# Swaps in a minibinder against a DUF6221 family protein

The target is a DUF6221 family protein: MELMTLTEFLLSRIAEDEARADDAWKAVDNGAIVWDRIHPDVRAALWPPARVLAECEAKRRIVESARRLGTRGGVTPEELLGNLALPYADHPDYDEAWRV

The starting minibinder: SNLTNSQYILKKLMEILKEVVEETPELSDEVKAEIKAVFDEYLSDDMTVADARAVLDEIEDILAENGVDAEQLEKNIDTLFFLLPRVEEIKAQE

Backbone model:
Amino acid sequence: MELMTLTEFLLSRIAEDEARADDAWKAVDNGAIVWDRIHPDVRAALWPPARVLAECEAKRRIVESARRLGTRGGVTPEELLGNLALPYADHPDYDEAWRV
Amino acid sequence: SNLTNSQYILKKLMEILKEVVEETPELSDEVKAEIKAVFDEYLSDDMTVADARAVLDEIEDILAENGVDAEQLEKNIDTLFFLLPRVEEIKAQE
Repeated sequence: MELMTLTEFLLSRIAEDEARADDAWKAVDNGAIVWDRIHPDVRAALWPPARVLAECEAKRRIVESARRLGTRGGVTPEELLGNLALPYADHPDYDEAWRV
Repeated sequence: SNLTNSQYILKKLMEILKEVVEETPELSDEVKAEIKAVFDEYLSDDMTVADARAVLDEIEDILAENGVDAEQLEKNIDTLFFLLPRVEEIKAQE
């Protein structure tokens, strides 16, 4: 089913983002002085790992809600999840048919 | 100066690395001078991520050639190698 394929794509991309954020956190949480001394605004521009992880949790919950509830208020799951997939449109497994 | 965000970030990262080098007790004055020459060659308002990577690579070469084991400096170099791709992404969005 097209929705199930889109769902699987999104969950895979979210898991990859989570793993990358976890690895990034380990790479900076090593006592490096360069990370400790950098201005907070620069640090936030470079890597906000906590925000990335919070965003991944939010995306995961949206995917799960769309799968469970179906079409609601004139919005189909395909439309909702297709919009959620836009940040991943450069991925080789992305299907242009998902673009709304 | 009118730096883009990516140029500003890169400059600040390299300035802090330079401070870390100066503060690294495992480095002789001679090795510090070799490393300072690398910074003098590459630091500019126009330096690129490729230039910054070259700085990191040359510092690692200097450490290896001199048999230096500087754990804290090496952690900073590893962190910078990790961060440089993110700076390149920021540049691409400009």

All structures and outcomes here are computed, so each verdict reflects a predicted interface and not a measured affinity.

## I9W and L13F

With I9W and L13F in binder helix 1, computed binding goes down, and the starting design remains the template. Ile9 lies against target Val42 and Leu46, and Leu13 against target Ile38 and Leu46. The aromatic replacements cannot be placed reliably, perhaps because the patch lacks room for them.

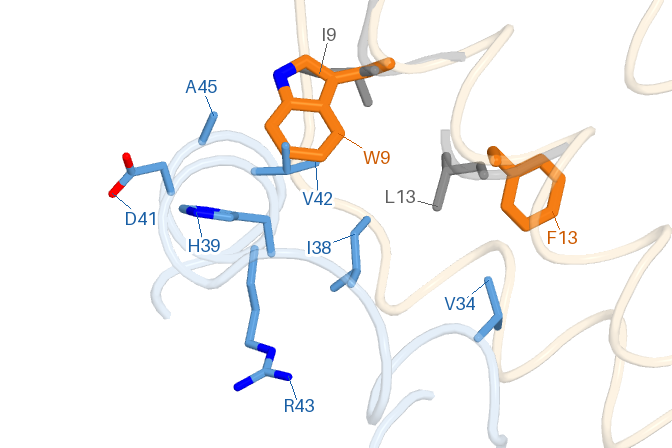
I9W and L13F overlaid on the template's pose, with old side chains gray, new ones orange and target residues, including Ile38 and Val42, blue. The close-ups each come from a single predicted structure, whose polar contacts are dashed; the text counts only contacts that most of the models share.

## I16V and T79F

Pairing I16V with T79F leaves computed binding about the same, so neither is kept. Val16 retains the contacts with target Val34, Arg37 and Ile38. In helix 4, Phe79 gives up threonine's hydrogen bonds to target Asn30 and the Ala27 backbone but reaches target Ala24 and Trp35, possibly an even trade.

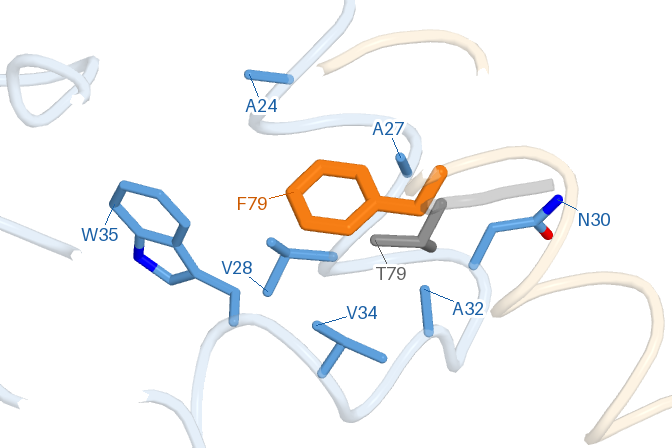
T79F among target Ala24, Ala27, Asn30 and Trp35.

## I16L and F82W

I16L with F82W comes out level in the prediction, and the template stands. Ile16 touches target Val34, Arg37 and Ile38, while Phe82 covers target Ala24, Ala27 and Val28. The new design's pose is too uncertain to explain the tie.

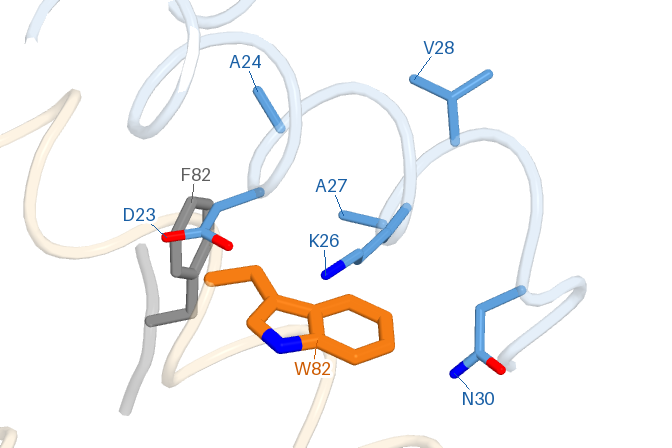
F82W near target Ala24, Ala27 and Val28.

## V20L and E23D

The design carrying V20L and E23D is disfavored by the calculation and dropped. In helix 1, Val20 rests on target Ile33 and Glu23 forms a salt bridge with target Arg37. A shorter aspartate might struggle to reach that charge, but no dependable pose shows this.

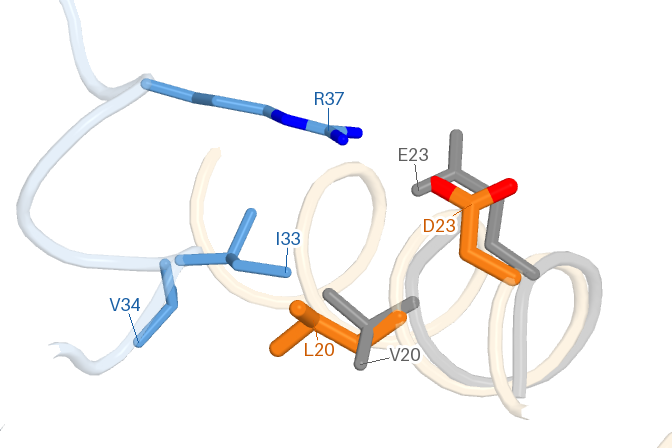
V20L and E23D overlaid on the template's pose, by target Ile33, Val34 and Arg37.

## K12E and I16L

K12E with I16L comes out ahead in the prediction and becomes the template. Lys12 has no steady partner, whereas Glu12 hydrogen-bonds to the backbone of target His39, as a carboxylate can by accepting from an amide NH. Leu16 keeps isoleucine's partners. The new bond is a plausible cause, though neither swap is tested alone.

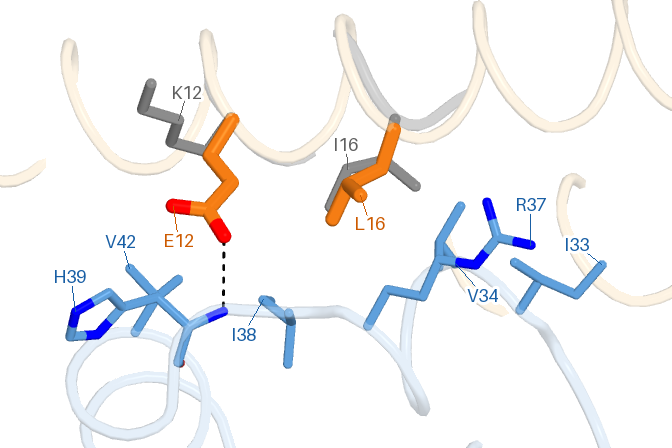
K12E and I16L with target Val34, Arg37, Ile38 and His39.

## L13F and K75E

L13F plus K75E is expected to be a weaker binder and is set aside. In the template, Leu13 touches target Leu46, and Lys75 donates a hydrogen bond to the backbone of target Asn30. Glutamate cannot donate that bond and phenylalanine may crowd its site, but the pose is unresolved.

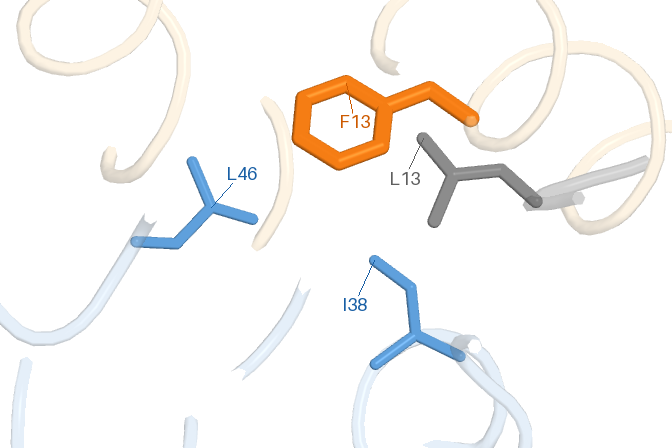
L13F beside target Ile38 and Leu46.

## T24S and R86Q

Computed binding goes up with T24S and R86Q, and both are carried forward. Binder position 24, in a loop, makes no steady target contact either way. Arg86 bonds to the backbone of target Leu46, while Gln86 bonds to that of target Trp47 and nestles against the residue. Nearby, binder Phe82 picks up target Arg20.

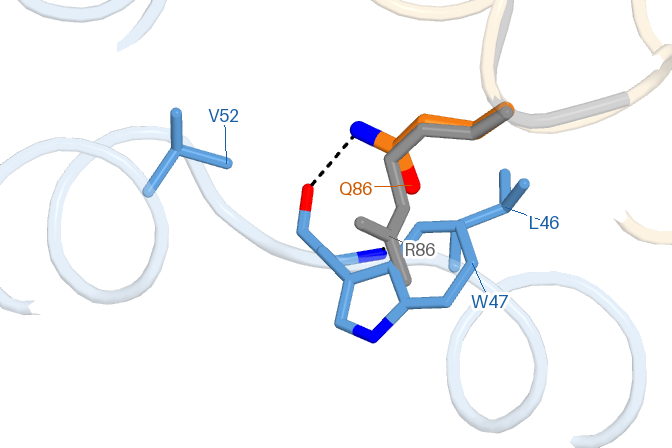
R86Q near target Leu46, Trp47 and Val52, with the old binder overlaid on the new pose.

## Q72L and F82V

Q72L with F82V falls far behind in the prediction and is discarded. Gln72 bonds to the backbone of target Gly31, and Phe82 now sits among target Arg20, Ala21, Ala24, Pro48, Pro49 and Val52. No reliable pose emerges, but a leucine side chain cannot make that bond, and valine probably underfills the ring's site.

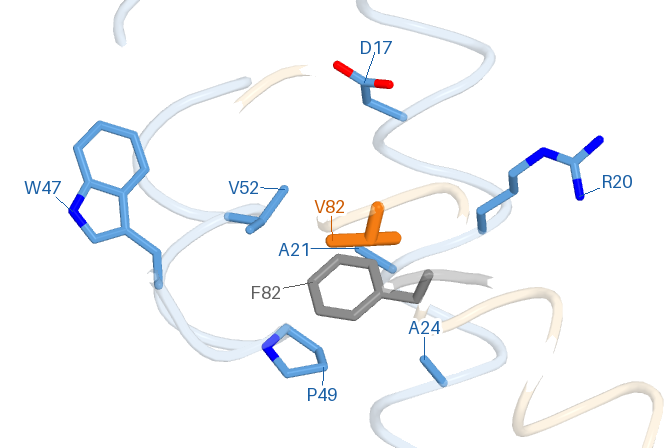
F82V among target Arg20, Ala21, Ala24, Pro49 and Val52.

## Q86R

The lone reversal Q86R sends computed binding down, so glutamine stays. Arginine trades target Trp47 for Leu46 and the Ala45 backbone, and binder Phe82 loses target Arg20 and Ala21. Since binder Ser24 is still present, this isolates a preference for Gln86, which may help seat the neighboring ring.

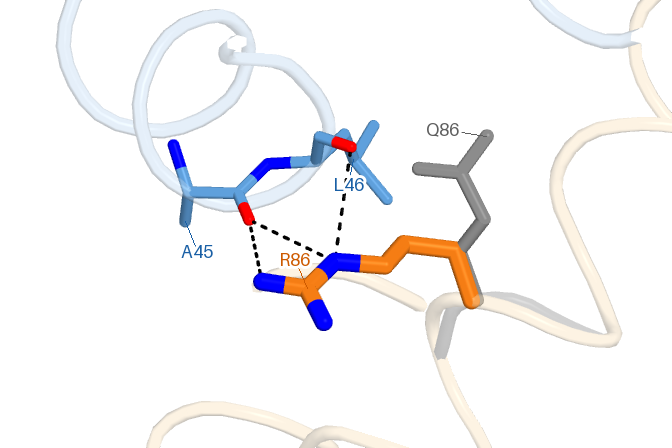
Q86R by target Ala45 and Leu46, with the old binder overlaid on the new pose.

## K75R and N76M

Together, K75R and N76M are strongly disfavored by the calculation, and the template holds. Lys75 leans on target Ala27 and Asn30, and Asn76 bonds to the backbone of target Ile33 and Val34. Methionine would likely leave those backbone groups unsatisfied, although the design has no trustworthy pose and either swap could contribute.

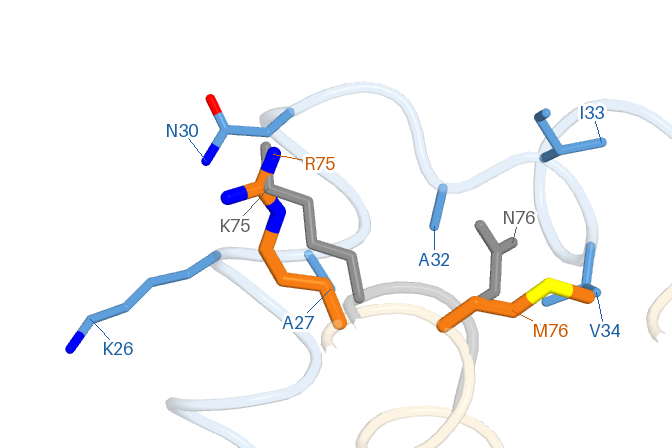
K75R and N76M overlaid on the template's pose, near target Ala27, Asn30, Ile33 and Val34.

## V20I

V20I makes little difference to computed binding and is not adopted. Both side chains rest on target Ile33, and the extra carbon finds no new partner.

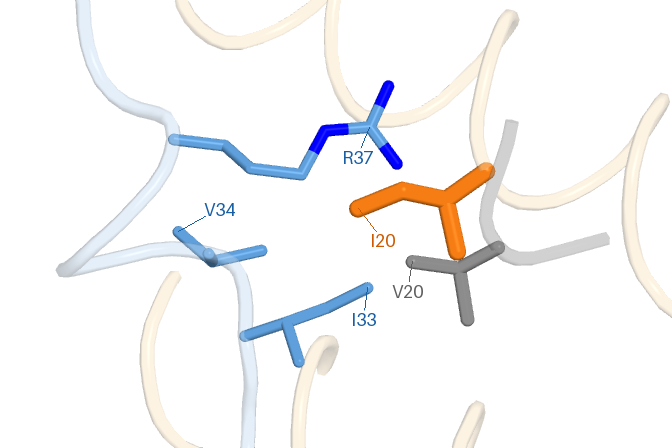
V20I beside target Ile33, Val34 and Arg37.

## T79V

With T79V alone, computed binding goes up sharply, giving a new template. Both residues only graze target Ala24, Ala27, Val28 and Ala32, with a faint contact shifting from target Val34 to Trp35, so the contacts do not explain the gain. Thr79 has by now lost its early hydrogen bonds to the target. Replacing its hydroxyl with a methyl may spare the cost of burying an unpaired polar group.

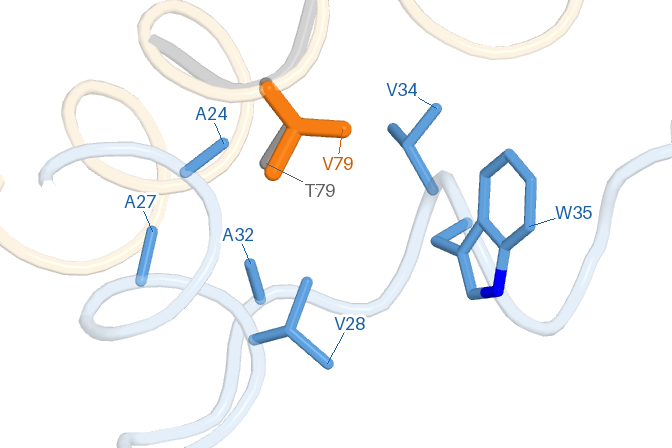
T79V facing target Ala24, Ala27, Val28, Ala32, Val34 and Trp35.

## N76E and F81H

The calculation favors N76E with F81H, and both join the template. Glu76 preserves the backbone bonds to target Ile33 and Val34 and adds packing against Ile33. His81, like phenylalanine, only brushes target Arg20. Binder Asp78 now meets target Asp23, a like-charge pairing that is apparently tolerated. The gain cannot be assigned to either swap alone.

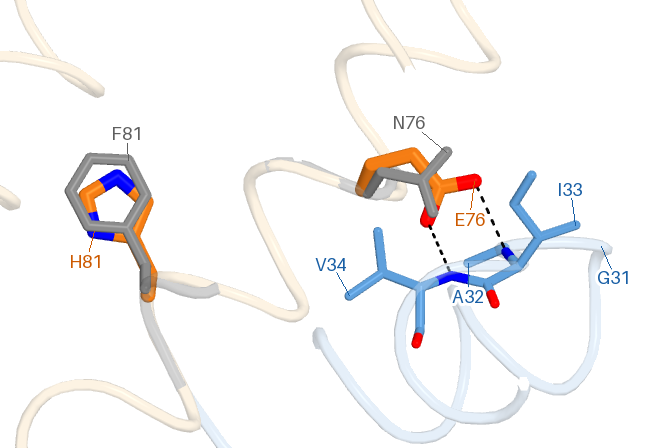
N76E and F81H, with target Gly31, Ala32, Ile33 and Val34.

## E76K and I90V

E76K with I90V is expected to be a much weaker binder and is rejected. Lys76 touches only target Val34 and loses both backbone bonds, probably because it cannot accept them. Binder Gln72 and Lys75 lose their bonds to the target backbone too. Binder position 90 is marginal to the interface before and after.

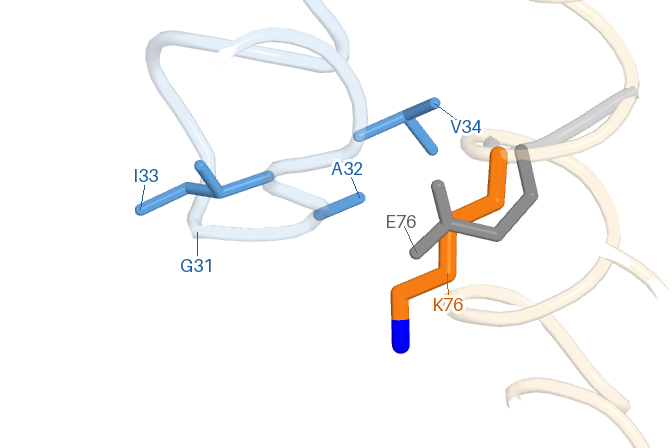
E76K against target Gly31, Ala32, Ile33 and Val34.

## Y42K and Q86R

Computed binding drops steeply with Y42K and Q86R, so neither is kept. Arg86 again bonds to the backbone of target Ala45 instead of Trp47, and binder Leu80 loses target Val34. Binder position 42, in helix 2, has no steady target contact. The fall exceeds that for Q86R alone, so Lys42 may unsettle the binder's own fold.

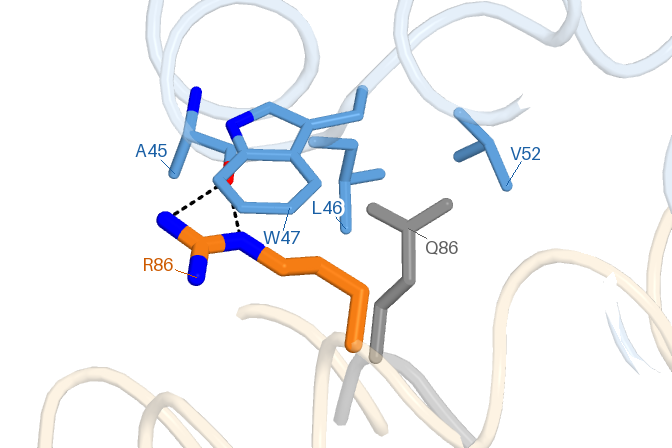
Q86R with target Ala45, Leu46, Trp47 and Val52.

## Y8L and F82W

The design with Y8L and F82W comes out far behind in the prediction and is dropped. Leu8 loses tyrosine's contact with target Val42, while Trp82 keeps all of phenylalanine's partners and adds target Trp35 and Trp47. More contacts need not mean a better fit. F82W was part of an earlier tie, which casts suspicion on Y8L, but that was on a different template.

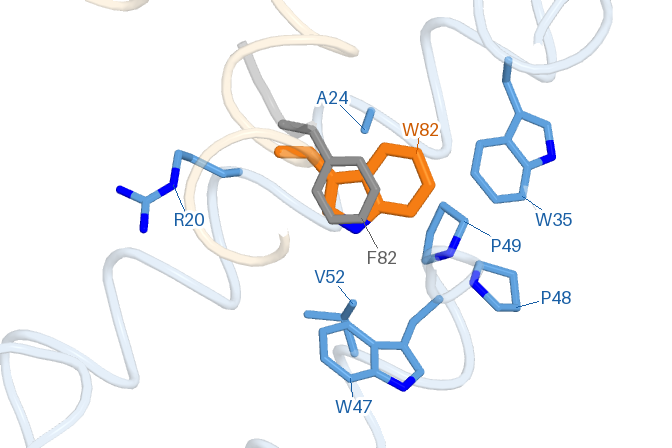
F82W among target Arg20, Trp35, Trp47, Pro48 and Pro49.

## E76M and F82Y

E76M with F82Y is heavily disfavored by the calculation, leaving the template unchanged. Met76 loses the backbone bonds to target Ile33 and Val34, and binder Gln72 loses its bond to target Gly31. Tyr82 gains a bond to the backbone of target Trp47 but leaves target Arg20 and Val52. The losses around binder position 76 echo those seen with lysine, though both swaps may cost something.

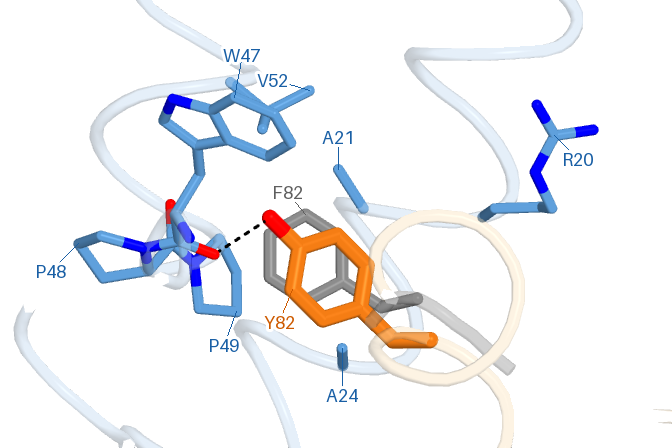
F82Y near target Arg20, Trp47, Pro48 and Val52.

## The design with K12E, I16L, T24S, N76E, T79V, F81H and R86Q

The best design overall: SNLTNSQYILKELMELLKEVVEESPELSDEVKAEIKAVFDEYLSDDMTVADARAVLDEIEDILAENGVDAEQLEKEIDVLHFLLPQVEEIKAQE

It is expected to be a much stronger binder than the starting design, and its interface is confidently predicted.

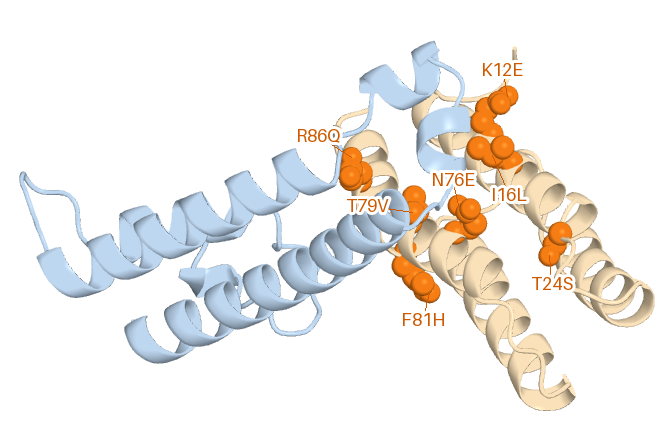
The final complex, with the target pale blue, the binder pale orange and the side chains that differ from the start as orange spheres.

## What this target wants from a binder

The predictions favor a helix 4 that satisfies the target's exposed backbone. Binder position 76 suits a hydrogen-bond acceptor, glutamate or asparagine, facing target Ile33 and Val34. Binder Gln72, Lys75 and Gln86 bond to target Gly31, Asn30 and Trp47, respectively. Among these polar anchors, the calculation prefers nonpolar valine to threonine at binder position 79 and retains Phe82 in the site lined by target Arg20, Pro48, Pro49 and Val52. Binder Leu80 and Leu83 cover target Val34, Trp35 and Leu46.

On helix 1, the favored design keeps Tyr8 and Glu12 against target Val42. Aliphatic side chains at binder positions 9, 13, 16 and 20 cover target Ile33, Val34, Ile38 and Val42, while binder Glu19 and Glu23 pair with target Arg37.

Single swaps give the firmest predicted lessons: use valine at binder position 79 and avoid arginine at 86. Paired swaps argue, less surely, against methionine or lysine at 76, aromatics at 9 and 13, smaller side chains at 8, 23 and 82, and removing the hydrogen-bonding groups at 72 and 75.